# Side-chain changes in a minibinder against CmtR

An arginine in the loop between two strands marks the binding site on CmtR, a helix-turn-helix transcriptional regulator. It offers a binder both a positive charge to pair with and a long aliphatic stem to lie against.

Target sequence: MLTCEMRESALARLGRALADPTRCRILVALLDGVCYPGQLAAHLGLTRSNVSNHLSCLRGCGLVVATYEGRQVRYALADSHLARALGELVQVVLAVDTDQPCVAERAASGEAVEMTGS

Starting binder, 86 residues: NKLLKEDKIDLKKLKKHAKKLLKKLEKGEKFSKKEEDNYIFIFEFLAMNIEDEEDKKYYSENIEKSGEKPSRKTAIYIVKKIIDFQ

This is the structural model for those sequences.
Amino acid sequence: MLTCEMRESALARLGRALADPTRCRILVALLDGVCYPGQLAAHLGLTRSNVSNHLSCLRGCGLVVATYEGRQVRYALADSHLARALGELVQVVLAVDTDQPCVAERAASGEAVEMTGS
Amino acid sequence: NKLLKEDKIDLKKLKKHAKKLLKKLEKGEKFSKKEEDNYIFIFEFLAMNIEDEEDKKYYSENIEKSGEKPSRKTAIYIVKKIIDFQ
């Protein structure tokens, strides 16, 4: 049974992961069944090293799980509730001007929070 | 993960991690959670960048057929290839 503090901590962790556009693209690709790092890199137009680094961060945050599959590592969202929640979140239509970034994005220089797990 | 600089791999840092993992593998010690994460990164990096036909054959014969976490012997092979990676 989750405590109130545990639920708040989990939401904060999810929020930090979602603040990075590249990690969002990776999470959406996982929802769509693209589960191998090489396929993720090709599908999203990212370098293999960049994908591996983001997957390491997502593993450390507890959002994805890795399973050895021959010479590949297969990734999946860590929890079915997470997968359903992300599936709903990507359908949200925000009643705002999408050409104008939110205040946090305009104030931020794109500096990454340390979510890489080192 | 501090292994990347502007989407490029920091090979010196990767080799440093690989050397630490090698010492533990040779002693038969288990990886910590952080060491396991470093090993997964190394495994993925090598698998995605392997071009040598002998190495591809080694993967096919020793890794692809197991479906499980690589054995200690195979893990030693993998980290050594990273240490010697150009």

That arginine is the target's Arg71, flanked by Tyr68 and Val73 on the strands. Nearby, a target helix presents the polar side chains of Arg48, Ser49, Ser52, Asn53, Ser56 and Arg59. The binder's second helix spans both regions. Nothing here rests on measurement: every structure and every effect is a prediction.

## F41Q

Phe41, in the binder's second helix, rests against the target's Ser52 and Asn53. F41Q is predicted to improve binding over the starting design. The glutamine hydrogen-bonds to Asn53 and the backbone of Ser52, and touches the target's Ser56. An amide probably suits this polar patch better than a ring that covers polar groups without satisfying them. The mutation is carried forward.

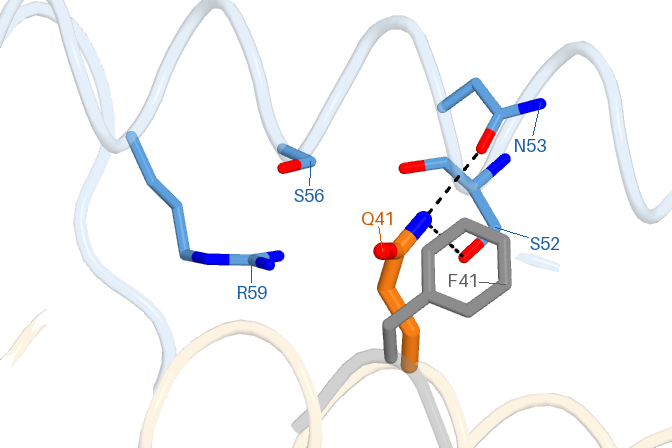
F41Q, with the old side chain in gray, the new one in orange, and target residues Ser52, Asn53, Ser56 and Arg59 in blue. These views use one predicted model apiece and draw its polar contacts as dashes; the discussion ignores those that don't recur across predictions.

## D10H

Asp10, in the binder's first helix, hydrogen-bonds to the target's Ser49 and Asn53. Against the best design so far, D10H likely wins on predicted binding. The histidine lies against Ser49 without either bond, and the binder's Gln41 loses its hydrogen bonds too, so the contacts do not explain the gain. D10H is retained alongside F41Q.

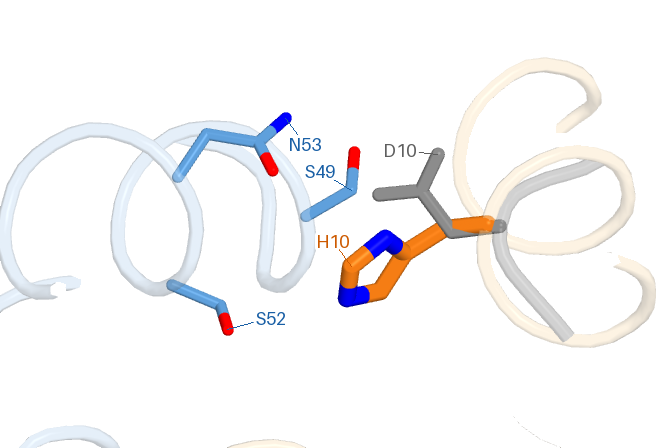
D10H beside target residues Ser49, Ser52 and Asn53.

## E36F

Glu36, in the binder's second helix, forms a hydrogen bond with the target's Tyr68. With E36F, the binder is expected to hold the target far less avidly. The phenylalanine packs against Tyr68, but ring contact appears to be a poor substitute for a polar partner here. Glu36 stays.

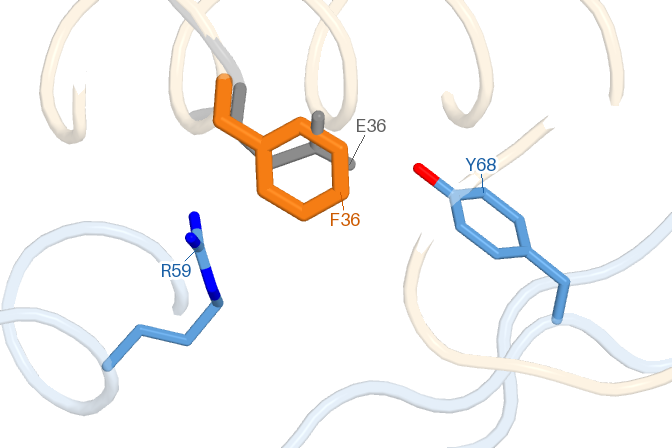
E36F with target residues Arg59 and Tyr68.

## E6L

Glu6, in the binder's first helix, touches and hydrogen-bonds to the target's Thr47. On this prediction, E6L would make binding weaker. The leucine only grazes the target's Ser49, and its inability to bond with the threonine hydroxyl is the likely cost. The mutation is set aside.

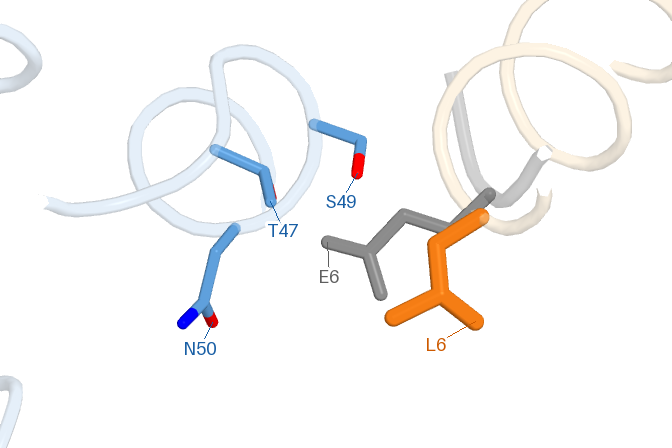
E6L near target residues Thr47, Ser49 and Asn50.

## F43V

Phe43, in the binder's second helix, contacts the target's Tyr68, Arg71, Gln72 and Val73. F43V greatly improves predicted binding. The valine touches only Val73, but the binder's Ile40 now reaches Tyr68, and its Leu3 and Asp7 settle against the target's Arg48. The smaller side chain may let the whole binder seat more comfortably. F41Q+D10H+F43V becomes the best design so far.

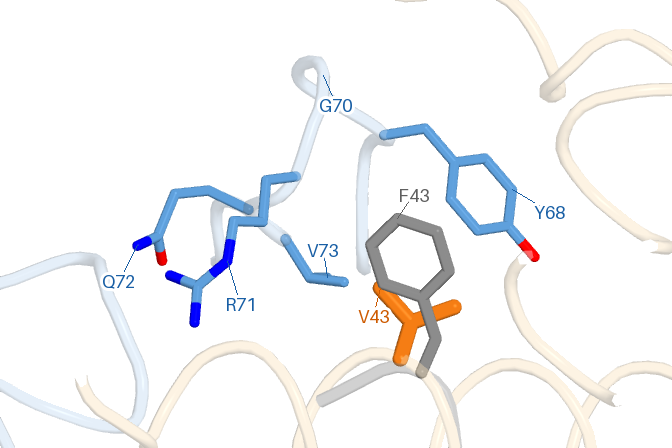
F43V among target residues Tyr68, Arg71, Gln72 and Val73.

## F45A

Phe45, also in the binder's second helix, makes only glancing contact with the target's Arg48. Set against the best design so far, F45A likely loses on computed binding. The alanine has no stable target contact, and the binder's Leu3 and Asp7 come away from Arg48. The ring may support the interface indirectly, perhaps by bracing the binder's helices, and it is kept.

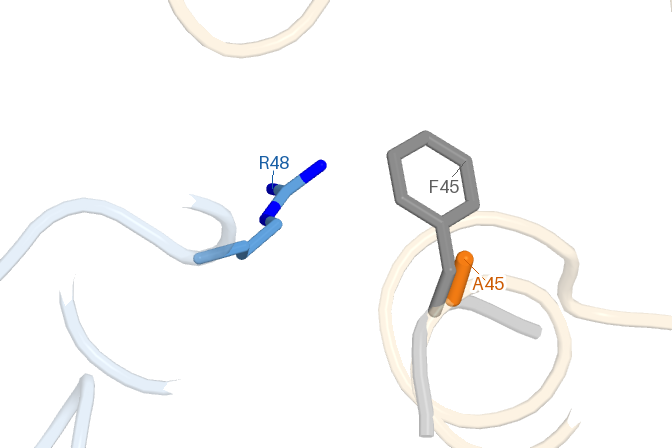
F45A and the target's Arg48.

## Y59F

Tyr59, in the binder's third helix, lies against the target's Gly70 and Arg71. With Y59F, the modelled binder may well grip the target much less tightly. The ring still meets Arg71 but leaves Gly70, and backbone hydrogen bonds from the binder's Leu46 and Asn49 to Arg71 disappear. Since only a hydroxyl is removed, that group plausibly helps align the binder with this loop. The mutant is dropped.

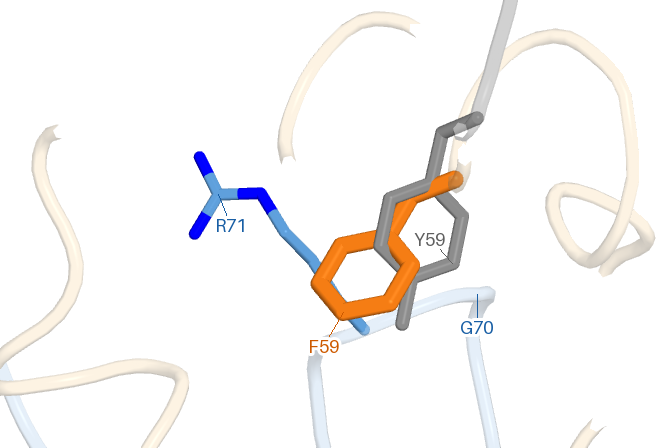
Y59F at target residues Gly70 and Arg71.

## Y59H

The same binder tyrosine, resting on the target's Gly70 and Arg71, now becomes histidine. By this calculation, Y59H would make binding weaker than in the best design so far. Histidine likewise keeps Arg71 and loses Gly70. Its penalty is milder than that of phenylalanine, suggesting that a polar ring partly stands in for the tyrosine. Tyr59 remains.

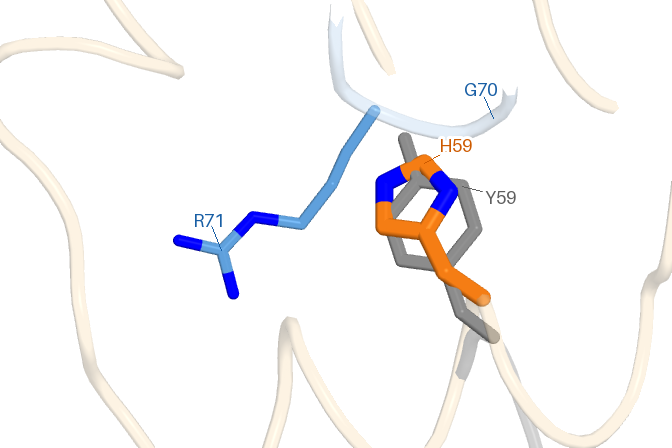
Y59H at target residues Gly70 and Arg71.

## I40F

Ile40, in the binder's second helix, touches the target's Arg59 and Tyr68. I40F is predicted to weaken binding sharply. The phenylalanine keeps both contacts and adds the target's Ala66 and Val73, while the binder's Leu3 and Asp7 lose their packing against the target's Arg48. The ring may be too bulky for the helix to seat well, despite touching more of the target. Isoleucine is retained.

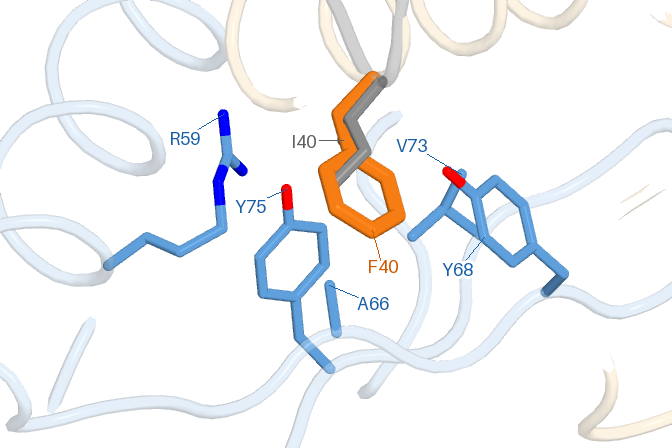
I40F among target residues Arg59, Ala66, Tyr68 and Val73.

## D55Y

Asp55, in the binder's third helix, lies against the target's Arg71 and forms a salt bridge with it. D55Y likely ties with the best design so far on predicted binding. The tyrosine gives up the charge pair, but an aromatic ring against the arginine may compensate. The binder's Leu3 and Asp7 again leave the target's Arg48, so that shift alone is unlikely to explain the earlier losses. Asp55 stays.

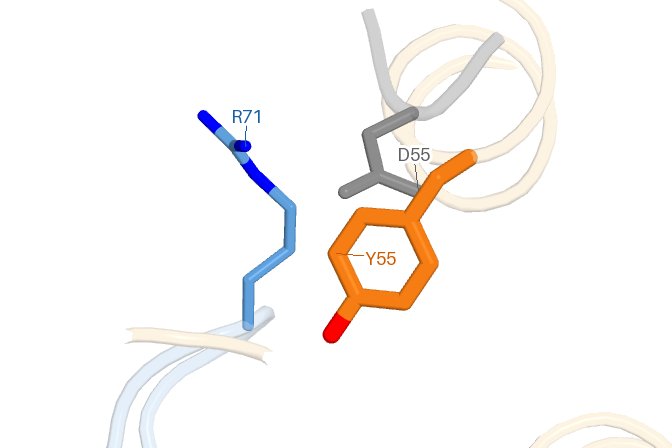
D55Y beside the target's Arg71.

## M48F

Met48, at the end of the binder's second helix, covers the target's Pro37, Gly38 and Arg48. With M48F, the binder is expected to bind much as before. The phenylalanine keeps these contacts and extends to the target's Ala41, so the patch seems to accept either large hydrophobic side chain. The mutation is not adopted.

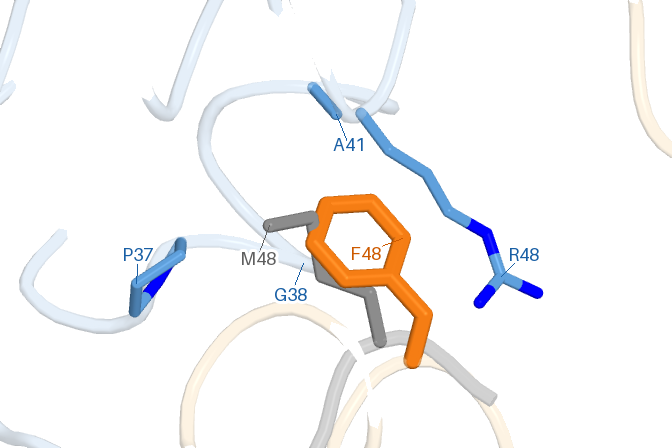
M48F with target residues Pro37, Gly38, Ala41 and Arg48.

## I50D

Ile50, in a binder loop, only brushes the target's Arg71. On this prediction, I50D would leave binding essentially unchanged. The aspartate is just as peripheral and forms no salt bridge, which probably explains why an opposite charge brings no benefit. Ile50 is kept.

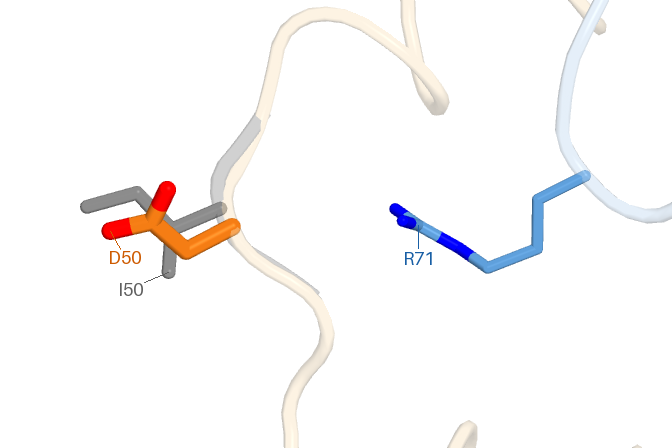
I50D near the target's Arg71.

## L3D

Leu3, in the binder's N-terminal loop, leans on the target's Arg48. L3D has no appreciable effect on computed binding. The aspartate touches the target's Thr47 instead, while the binder's Leu4 and Glu6 stop packing there. This end of the chain may rearrange at little cost. The best design so far is unchanged.

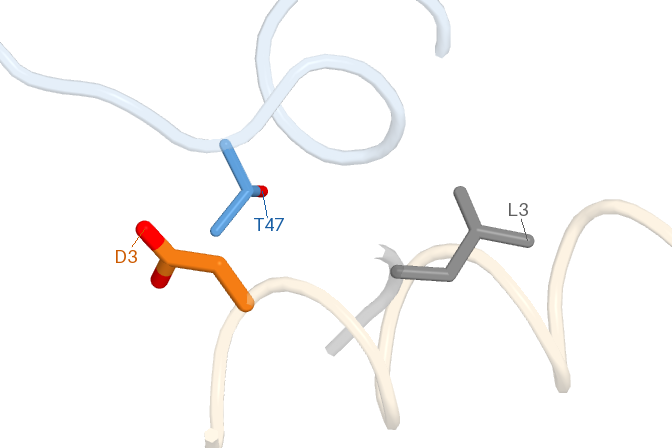
L3D beside the target's Thr47, with the old binder laid onto the new pose.

## Q41R

In the best design so far, the binder's Gln41 only skims the target's Ser52, Ser56 and Arg59. Against that design, Q41R likely ties on modelled binding. The arginine hydrogen-bonds to the target's Asn53 and Ser56 but brings its positive charge close to Arg59, and the two effects may cancel. Glutamine remains.

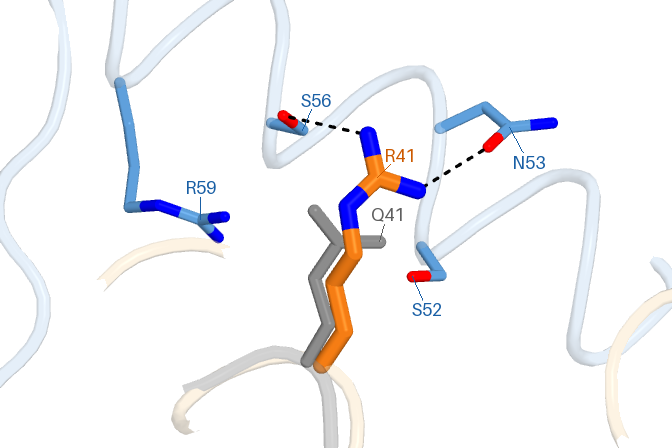
Q41R with target residues Ser52, Asn53, Ser56 and Arg59.

## Q41W

The same glutamine, in light contact with the target's Ser52, Ser56 and Arg59, is replaced by tryptophan. With Q41W, the binder is predicted to bind far less avidly. The tryptophan touches and hydrogen-bonds to Ser56, but the binder's N-terminal residues lose packing against the target's Thr47 and Arg48. Together with the original phenylalanine, this suggests that the polar patch accommodates flexible side chains better than rigid aromatic ones. The mutant is set aside.

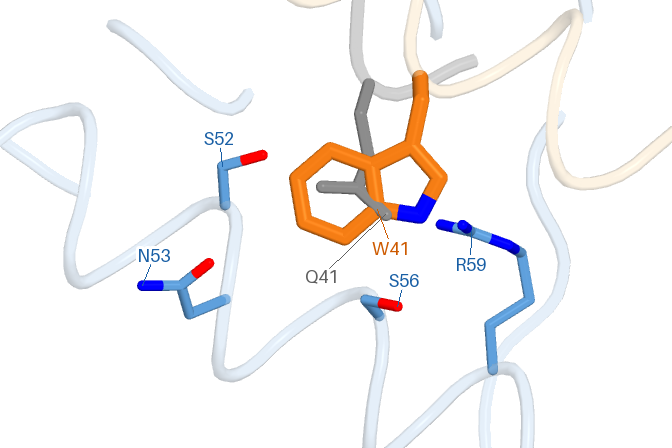
Q41W with target residues Ser52, Asn53, Ser56 and Arg59.

## D7L

Asp7, in the binder's first helix, rests on the target's Arg48 and hydrogen-bonds to both the backbone and side chain of the neighbouring Ser49. On this prediction, D7L would make binding far weaker. The mutant cannot be placed reliably on the target, so its contacts are unknown. A reasonable inference is that the aspartate anchors this helix through bonds that leucine cannot make. Asp7 is retained.

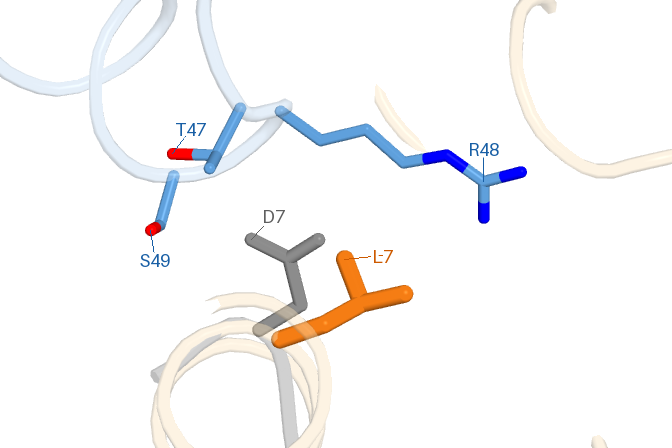
D7L near target residues Thr47, Arg48 and Ser49, with the mutant laid onto the earlier design's pose.

## F41Q+D10H+F43V and the preferences of CmtR

The best design overall is F41Q+D10H+F43V. It is predicted to bind far better than the starting design, and its interface is modelled with confidence.

Final sequence: NKLLKEDKIHLKKLKKHAKKLLKKLEKGEKFSKKEEDNYIQIVEFLAMNIEDEEDKKYYSENIEKSGEKPSRKTAIYIVKKIIDFQ

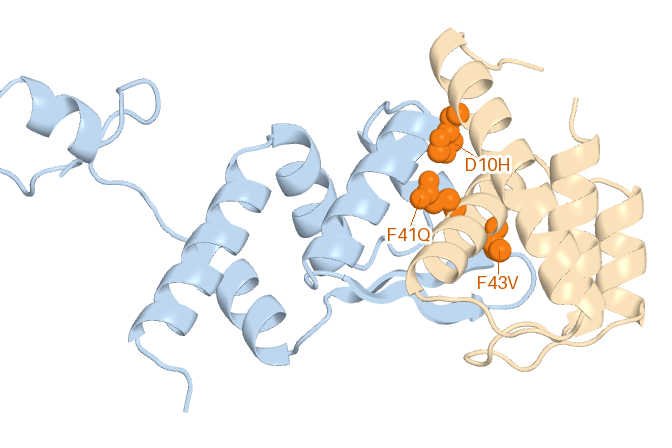
The final complex, with the target in pale blue, the binder in pale orange and the side chains changed by F41Q+D10H+F43V as orange spheres.

Along the target's Thr47 and adjoining helix, the predictions favor polar binder side chains. Glu6 and Asp7 supply hydrogen bonds that leucine cannot replace, histidine is preferred to aspartate at position 10, and position 41 suits glutamine or arginine. The binder's Asp37 and Glu44 form salt bridges with the target's Arg59 in the final model, although no mutant tests them.

Toward the target's strands and their connecting loop, the predictions favor compact aliphatic residues at binder positions 40 and 43, glutamate at 36 and tyrosine, with its hydroxyl, at 59. The binder's Phe45 is worth keeping despite its scant direct contact, whereas positions 3, 48, 50 and 55 tolerate the substitutions tried.

The main things to avoid, on these predictions, are aromatic bulk at binder positions 36, 40, 41 and 43, and hydrophobic replacements for the acidic residues at 6 and 7. This site appears to reward side chains of matching size and polarity more than those that simply touch more of the target.